Scientist: The target is a DUF4406 domain-containing protein from Flavobacterium, and the binder is a nanobody.

Target sequence: MNKTIYIAGKVTGLPAEPTALKFKEAQDELEAKGFDVINPIELINNPKEDWDVAMNKCLEALEYCDAIFMLPCYTDSKGAMIEHRTATKLGIQIYYELETII

Starting nanobody: EVQLVESGGGLVQAGGSLRLFCAASGFTFSKSAMAWLRQAPGKRREWVAYILPGGTTIYADSVRDRFTISRDNAKNTVSLQMNSLKPEDTAIYFCAAKDGPLGSRRLPDPSFDHWGQGTQVTVSS

Backbone model:
Amino acid sequence: MNKTIYIAGKVTGLPAEPTALKFKEAQDELEAKGFDVINPIELINNPKEDWDVAMNKCLEALEYCDAIFMLPCYTDSKGAMIEHRTATKLGIQIYYELETII
Amino acid sequence: EVQLVESGGGLVQAGGSLRLFCAASGFTFSKSAMAWLRQAPGKRREWVAYILPGGTTIYADSVRDRFTISRDNAKNTVSLQMNSLKPEDTAIYFCAAKDGPLGSRRLPDPSFDHWGQGTQVTVSS
Repeated sequence: MNKTIYIAGKVTGLPAEPTALKFKEAQDELEAKGFDVINPIELINNPKEDWDVAMNKCLEALEYCDAIFMLPCYTDSKGAMIEHRTATKLGIQIYYELETII
Repeated sequence: EVQLVESGGGLVQAGGSLRLFCAASGFTFSKSAMAWLRQAPGKRREWVAYILPGGTTIYADSVRDRFTISRDNAKNTVSLQMNSLKPEDTAIYFCAAKDGPLGSRRLPDPSFDHWGQGTQVTVSS
């Protein structure tokens, strides 16, 4: 039915509200295109959660997605780069620009 | 043979709590994603919560912070603790399982590999 897309990008070290808005805006655009979305900020509903625990939860959820969309800031994020590498290993489609997602 | 058997449904007043249970057999439970879904009268079936093999949980917005999904891999059970129940939560609740190879299973996805028979939850005002 709907393809599910995981959003990856930098979270650690950034202000929480502007960062959450950036992920939410991408999510809204993907949902308007007819996709279901896994948003890691919503997935990790505990801002004090240990980084390794949060990362493992995100990687587990990514395994069930059809594609990953990389926000432009992803190159500055260890977590997003791990997700990118994981998607490559698993053959999950990687997108870098919203307009290329069909 | 695969079986998913739900229990714990019933009638409860708004604001109350209820705990659903699902007993699973006949498949490799510890490697399966488990879910609760619900269908209200006249509505399409909607997902409520997933719990992945590694314990990651995912909730629908309508139940976030009110419902808690959990699993016990030693007992092959999944449960749904439902707090602060509202009349809108009235539905038949189904336990479902995905035996997902990597990359071929989607969330959310109404096409699960195994389904229970459902248990009725009715929330009165």

Where does the nanobody sit?

Colleague: Mainly against the target helix carrying Lys57, Glu60 and Tyr64, the following loop with Asp66, and nearby strands. CDR2 lies along the helix, CDR1 touches Tyr64, and CDR3 reaches Tyr64 and Asp66. Numbering is sequential along each chain, not an antibody scheme. All structures and outcomes here are computed, and would take experiments to confirm.

Scientist: What happens with leucine 52 to threonine in CDR2 and glycine 103 to arginine in CDR3?

Colleague: That design scores far below the start. Leu52 rests against the target's Glu60 and Tyr64, while Gly103 has no stable contact. The edited binder has no reliable pose, and neither edit can be singled out.

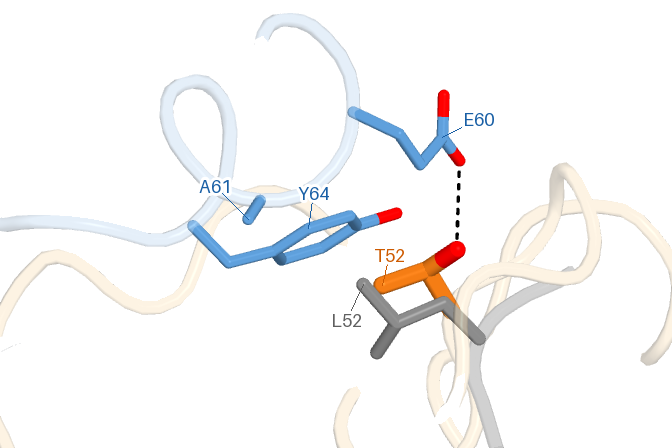
Leucine 52 to threonine, with the old side chain gray, the new one orange, and target Glu60, Ala61 and Tyr64 blue. In every panel, a dashed line is a polar contact in that particular model; some don't hold up in repeat predictions, and the text doesn't count them.

Scientist: And leucine 52 to lysine, with arginine 106 to asparagine in CDR3?

Colleague: Also far below the start, with no dependable placement. It puts a charge where leucine meets target Tyr64 and removes the arginine that forms a salt bridge with target Asp66. Either could be costly.

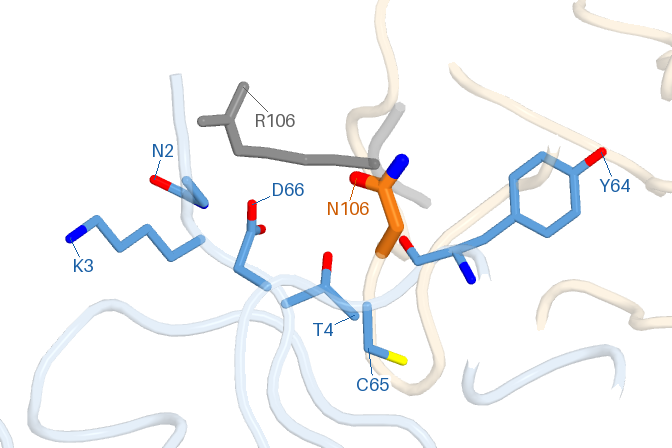
Arginine 106 to asparagine, overlaid on the earlier pose near target Thr4, Tyr64 and Asp66.

Scientist: What about alanine 33 to tyrosine in CDR1 and threonine 56 to glutamate in CDR2?

Colleague: The pair scores far below the start, and its pose is uncertain. Tyrosine may be too large where Ala33 meets target Tyr64. Thr56 hydrogen-bonds to target Glu60, which a glutamate might repel.

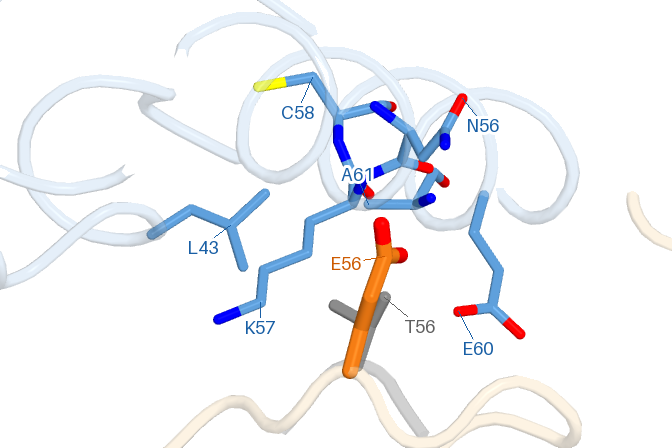
Threonine 56 to glutamate, overlaid on the earlier pose near target Leu43, Lys57 and Glu60.

Scientist: Suppose the only edit is threonine 56 to valine.

Colleague: It scores far below the start, without a convincing pose. Valine has nearly threonine's shape and could presumably still lie against target Lys57, but it lacks the hydroxyl. That suggests the side-chain hydrogen bond to target Glu60 matters.

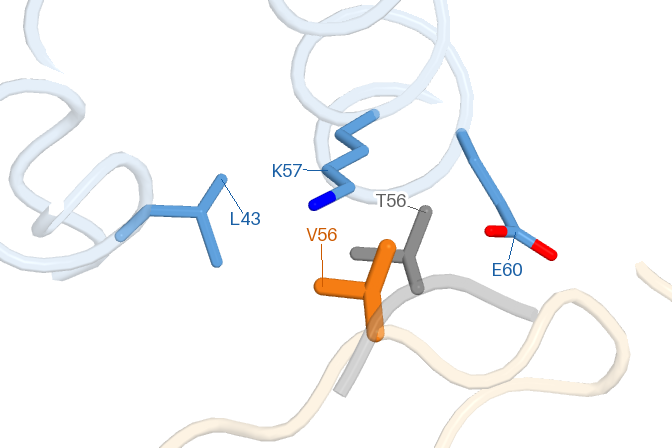
Threonine 56 to valine beside target Leu43, Lys57 and Glu60.

Scientist: And leucine 52 to histidine alone?

Colleague: Again far below the start, and no clear pose emerges. A flat, more polar ring probably fits poorly where leucine nestles against the target's Tyr64 and Glu60.

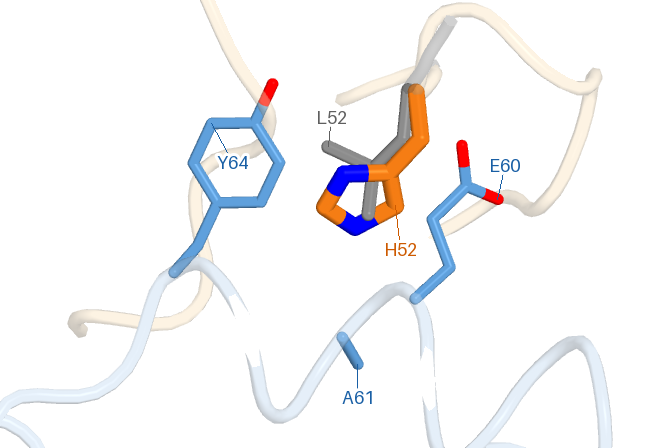
Leucine 52 to histidine, overlaid on the earlier pose near target Glu60, Ala61 and Tyr64.

Scientist: How do proline 101 to aspartate and leucine 102 to lysine fare in CDR3?

Colleague: They score above the start, making this the best design so far. Neither position holds a target contact before or after, so direct contacts don't explain it. The pose shifts, perhaps because the loop's preferred shape changes.

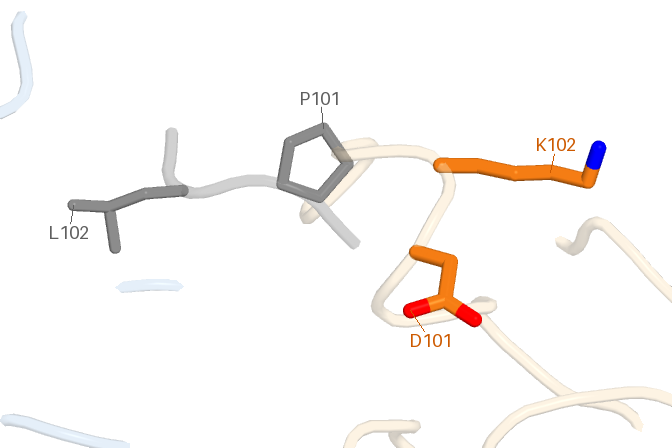
Proline 101 to aspartate and leucine 102 to lysine, with the old binder overlaid on the new pose.

Scientist: Building on that, what does proline 108 to glycine do in CDR3?

Colleague: It scores far above the best design so far and is carried forward. In the shifted pose, Pro108 only grazes the target's Met1, Asn2 and Asp66, and glycine makes no lasting contact. Removing proline's backbone restriction may let neighbouring residues settle better.

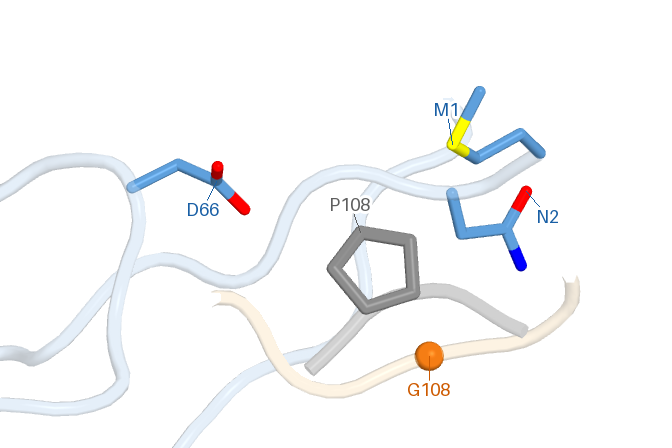
Proline 108 to glycine near target Met1, Asn2 and Asp66.

Scientist: In the same loop, what about serine 104 to aspartate and arginine 105 to lysine?

Colleague: This scores above the best design so far, so both edits stay. Position 104 has no stable contact either way, and Lys105 keeps arginine's salt bridge to target Glu63 and its contact with target Tyr64. The binder's Pro110 loses contact with target Met1. None of that accounts for the gain.

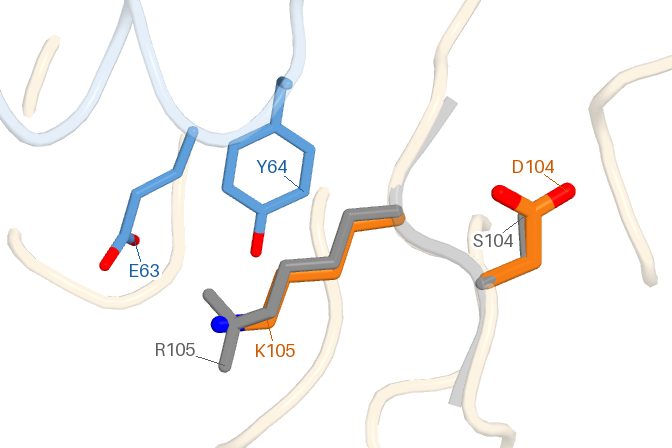
Serine 104 to aspartate and arginine 105 to lysine, with target Glu63 and Tyr64.

Scientist: What comes of leucine 107 to alanine in CDR3?

Colleague: A score far below the best design so far. Leu107 lies against target Tyr64, and their backbones share a hydrogen bond. Alanine merely brushes target Asp66, and the binder's Arg106 loses its packing there. The larger side chain probably holds this stretch of loop in place.

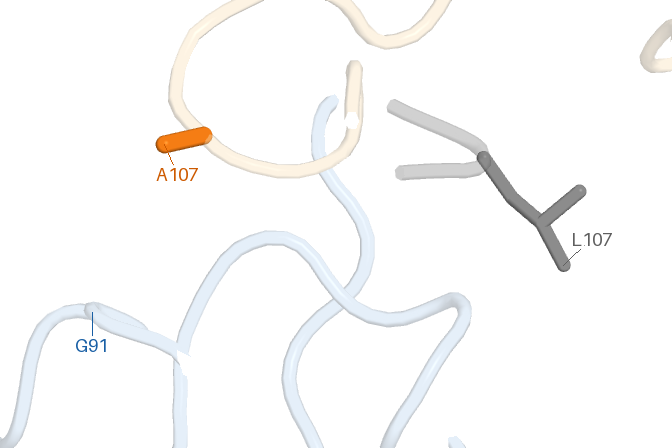
Leucine 107 to alanine near target Gly91, with the old binder overlaid on the new pose.

Scientist: And glycine 55 to tyrosine in CDR2?

Colleague: It scores about level with the best design so far and isn't kept. Both residues only skim target Glu60, so the ring seems to find room but no useful partner.

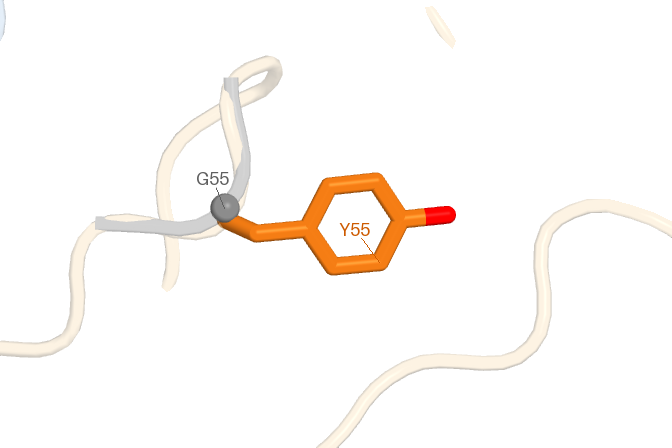
Glycine 55 to tyrosine, with no target residue close enough to draw.

Scientist: What if glycine 55 to aspartate comes with glycine 108 to aspartate?

Colleague: Then the design scores far below the best so far. Position 55 still just skims target Glu60. Gly108 lightly brushes the target's N-terminal residues and Asp66, whereas Asp108 presses on target Met1, and the binder's Leu107 loses its backbone bond to target Tyr64. That hints at a disturbed CDR3, though either new negative charge could contribute near these acidic residues.

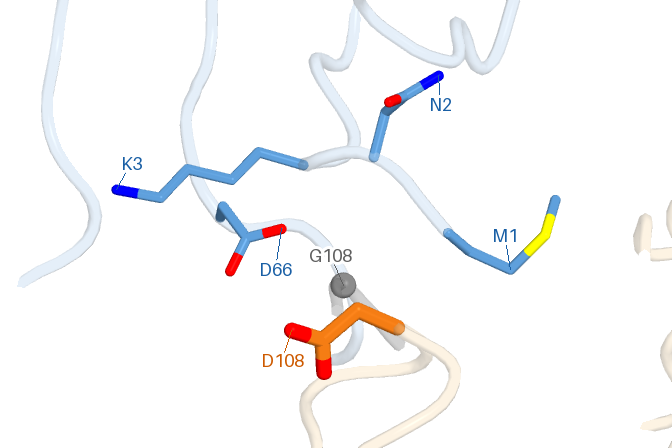
Glycine 108 to aspartate beside target Met1, Asn2, Lys3 and Asp66.

Scientist: How about arginine 106 to serine and aspartate 109 to serine, both in CDR3?

Colleague: Together they score below the best design so far. Ser106 hydrogen-bonds to target Asp66, but a neutral side chain cannot keep arginine's salt bridge. Ser109 loses aspartate's packing and backbone hydrogen bond with target Met1. Either loss could explain the drop.

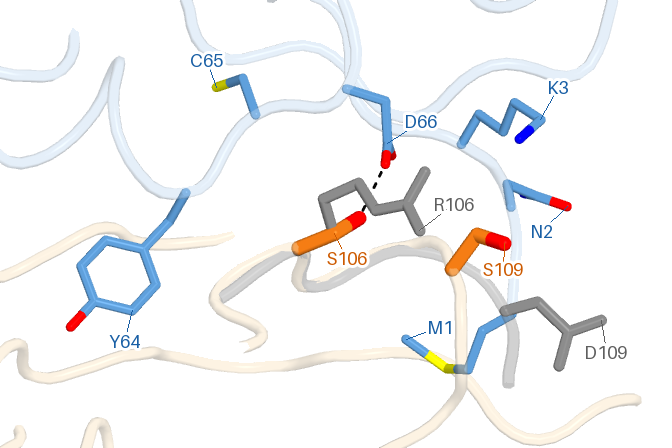
Arginine 106 to serine and aspartate 109 to serine near target Met1, Tyr64 and Asp66.

Scientist: And isoleucine 58 to alanine in CDR2, with arginine 106 to proline?

Colleague: That scores far below the best design so far, with no trustworthy pose. Alanine is probably too short to replace isoleucine's hydrophobic contact with Ile38 on a target strand. Proline removes the charge facing target Asp66 and constrains the loop. Their effects can't be separated.

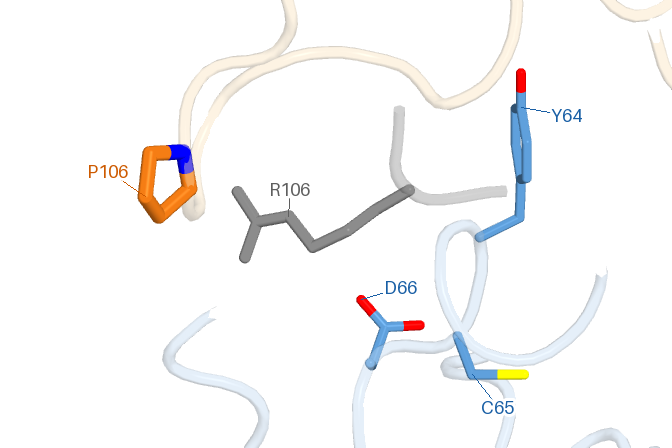
Arginine 106 to proline, overlaid on the earlier pose near target Tyr64, Cys65 and Asp66.

Scientist: What about glycine 54 to asparagine in CDR2, with aspartate 109 to histidine?

Colleague: The result scores below the best design so far. Asn54 keeps glycine's backbone bond to target Glu60 and adds a side-chain hydrogen bond and packing, but the binder's Thr56 loses its backbone bond to that glutamate. His109 leaves target Met1 for target Lys3 and Asp66. The new contacts apparently don't repay those displaced.

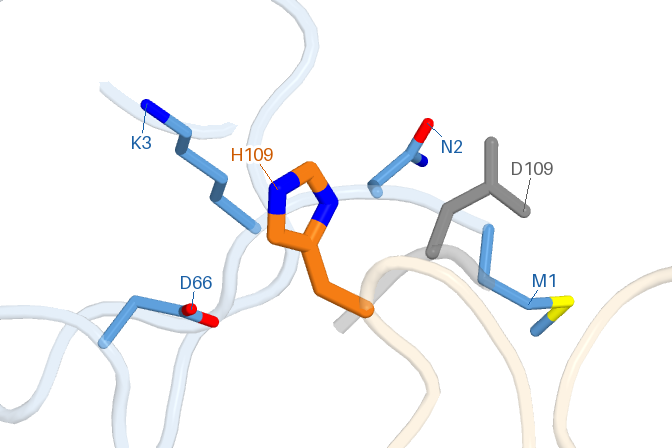
Aspartate 109 to histidine near target Met1, Asn2, Lys3 and Asp66.

Scientist: And glycine 54 to arginine, with lysine 105 to leucine?

Colleague: This also scores below the best design so far. Arg54 keeps the backbone bond and forms salt bridges with target Glu60 and Glu63. Leu105 still touches target Tyr64 but gives up lysine's bridge to Glu63. Extra salt bridges needn't help, perhaps because lysine's charge or glycine's backbone freedom is worth more.

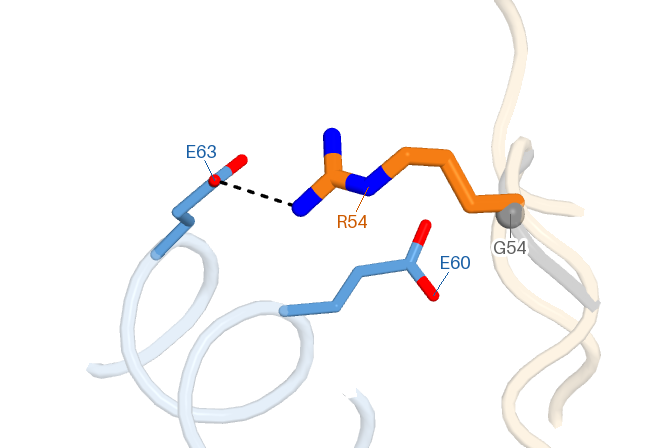
Glycine 54 to arginine beside target Glu60 and Glu63.

Scientist: What does threonine 56 to tyrosine do?

Colleague: It scores far below the best design so far. Tyrosine leaves the target's Lys57 and Glu60 for Val37, Ile38 and Leu43, hydrogen-bonding to Val37's backbone. The pose shifts, and binder residues Lys31, Tyr50 and Pro53 gain contacts. However, binder Leu52 loses target Glu60, and framework Asp61 loses its bonds to target Lys24 and Gln27. The ring seems too large for threonine's niche.

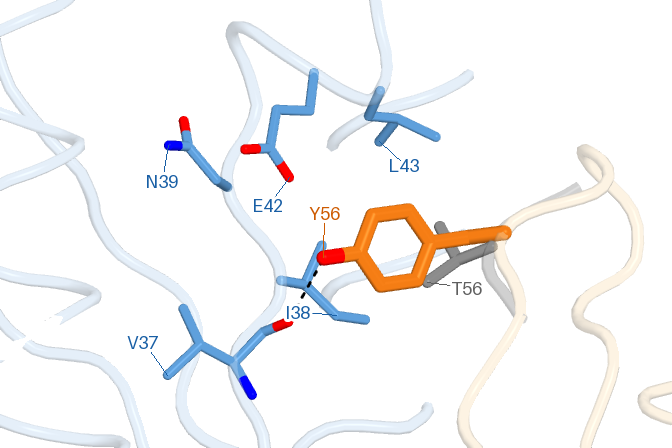
Threonine 56 to tyrosine near target Val37, Ile38 and Leu43, with the old binder overlaid on the new pose.

Scientist: And arginine 106 to asparagine, with leucine 107 to isoleucine?

Colleague: They score far below the best design so far, leaving the pose unresolved. Asparagine cannot supply a charge for target Asp66, and isoleucine branches nearer the backbone, which may spoil the fit against target Tyr64. Neither edit is isolated here.

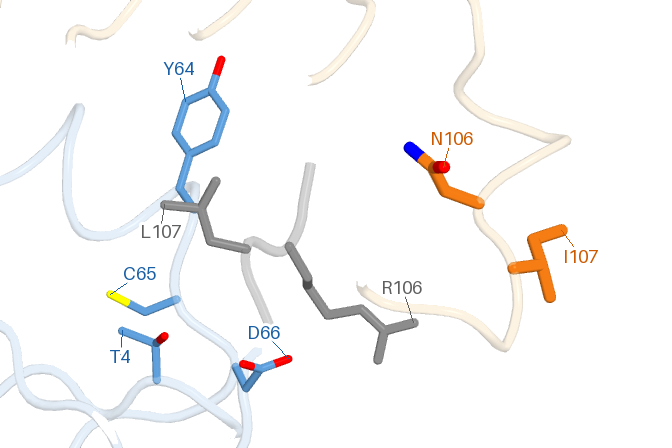
Arginine 106 to asparagine and leucine 107 to isoleucine, overlaid on the earlier pose near target Thr4, Tyr64 and Asp66.

Scientist: Which design is best overall?

Colleague: The one combining proline 101 to aspartate, leucine 102 to lysine, serine 104 to aspartate, arginine 105 to lysine and proline 108 to glycine. It scores far above the start, and its interface is predicted with confidence.

Its sequence: EVQLVESGGGLVQAGGSLRLFCAASGFTFSKSAMAWLRQAPGKRREWVAYILPGGTTIYADSVRDRFTISRDNAKNTVSLQMNSLKPEDTAIYFCAAKDGDKGDKRLGDPSFDHWGQGTQVTVSS

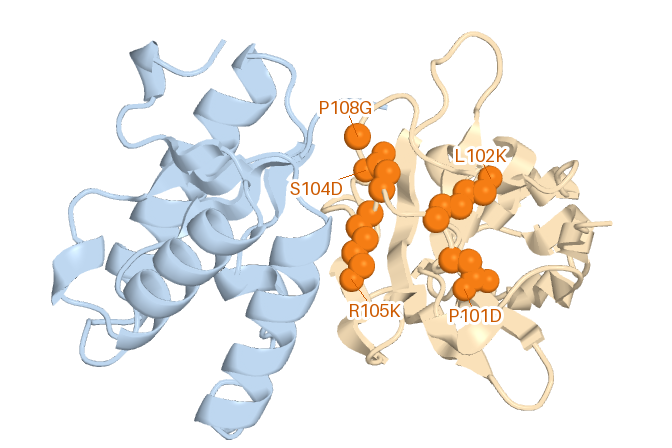
The final complex, with the target pale blue, the binder pale orange, and side chains that differ from the start as orange spheres.

Scientist: So what does this target want from a binder?

Colleague: The predictions favor nonpolar side chains around target Tyr64, supplied by the binder's Ala33, Leu52, Pro53 and Leu107, and a small hydroxyl-bearing residue, Thr56, facing target Glu60. Single edits give the clearest support for Leu52, Thr56 and Leu107. Paired edits suggest keeping positive charges at binder positions 105 and 106 for target Glu63 and Asp66, along with Gly54 by target Glu60, Ile58 against target Ile38, and Asp109 against target Met1.

They also favor flexible glycine at binder position 108. All the retained edits lie in CDR3, mostly without firm target contacts, so loop shape probably matters. The things to avoid are removing the hydroxyl or adding bulk at 56, making 52 polar, shortening 107, and gaining new contacts at the expense of established ones.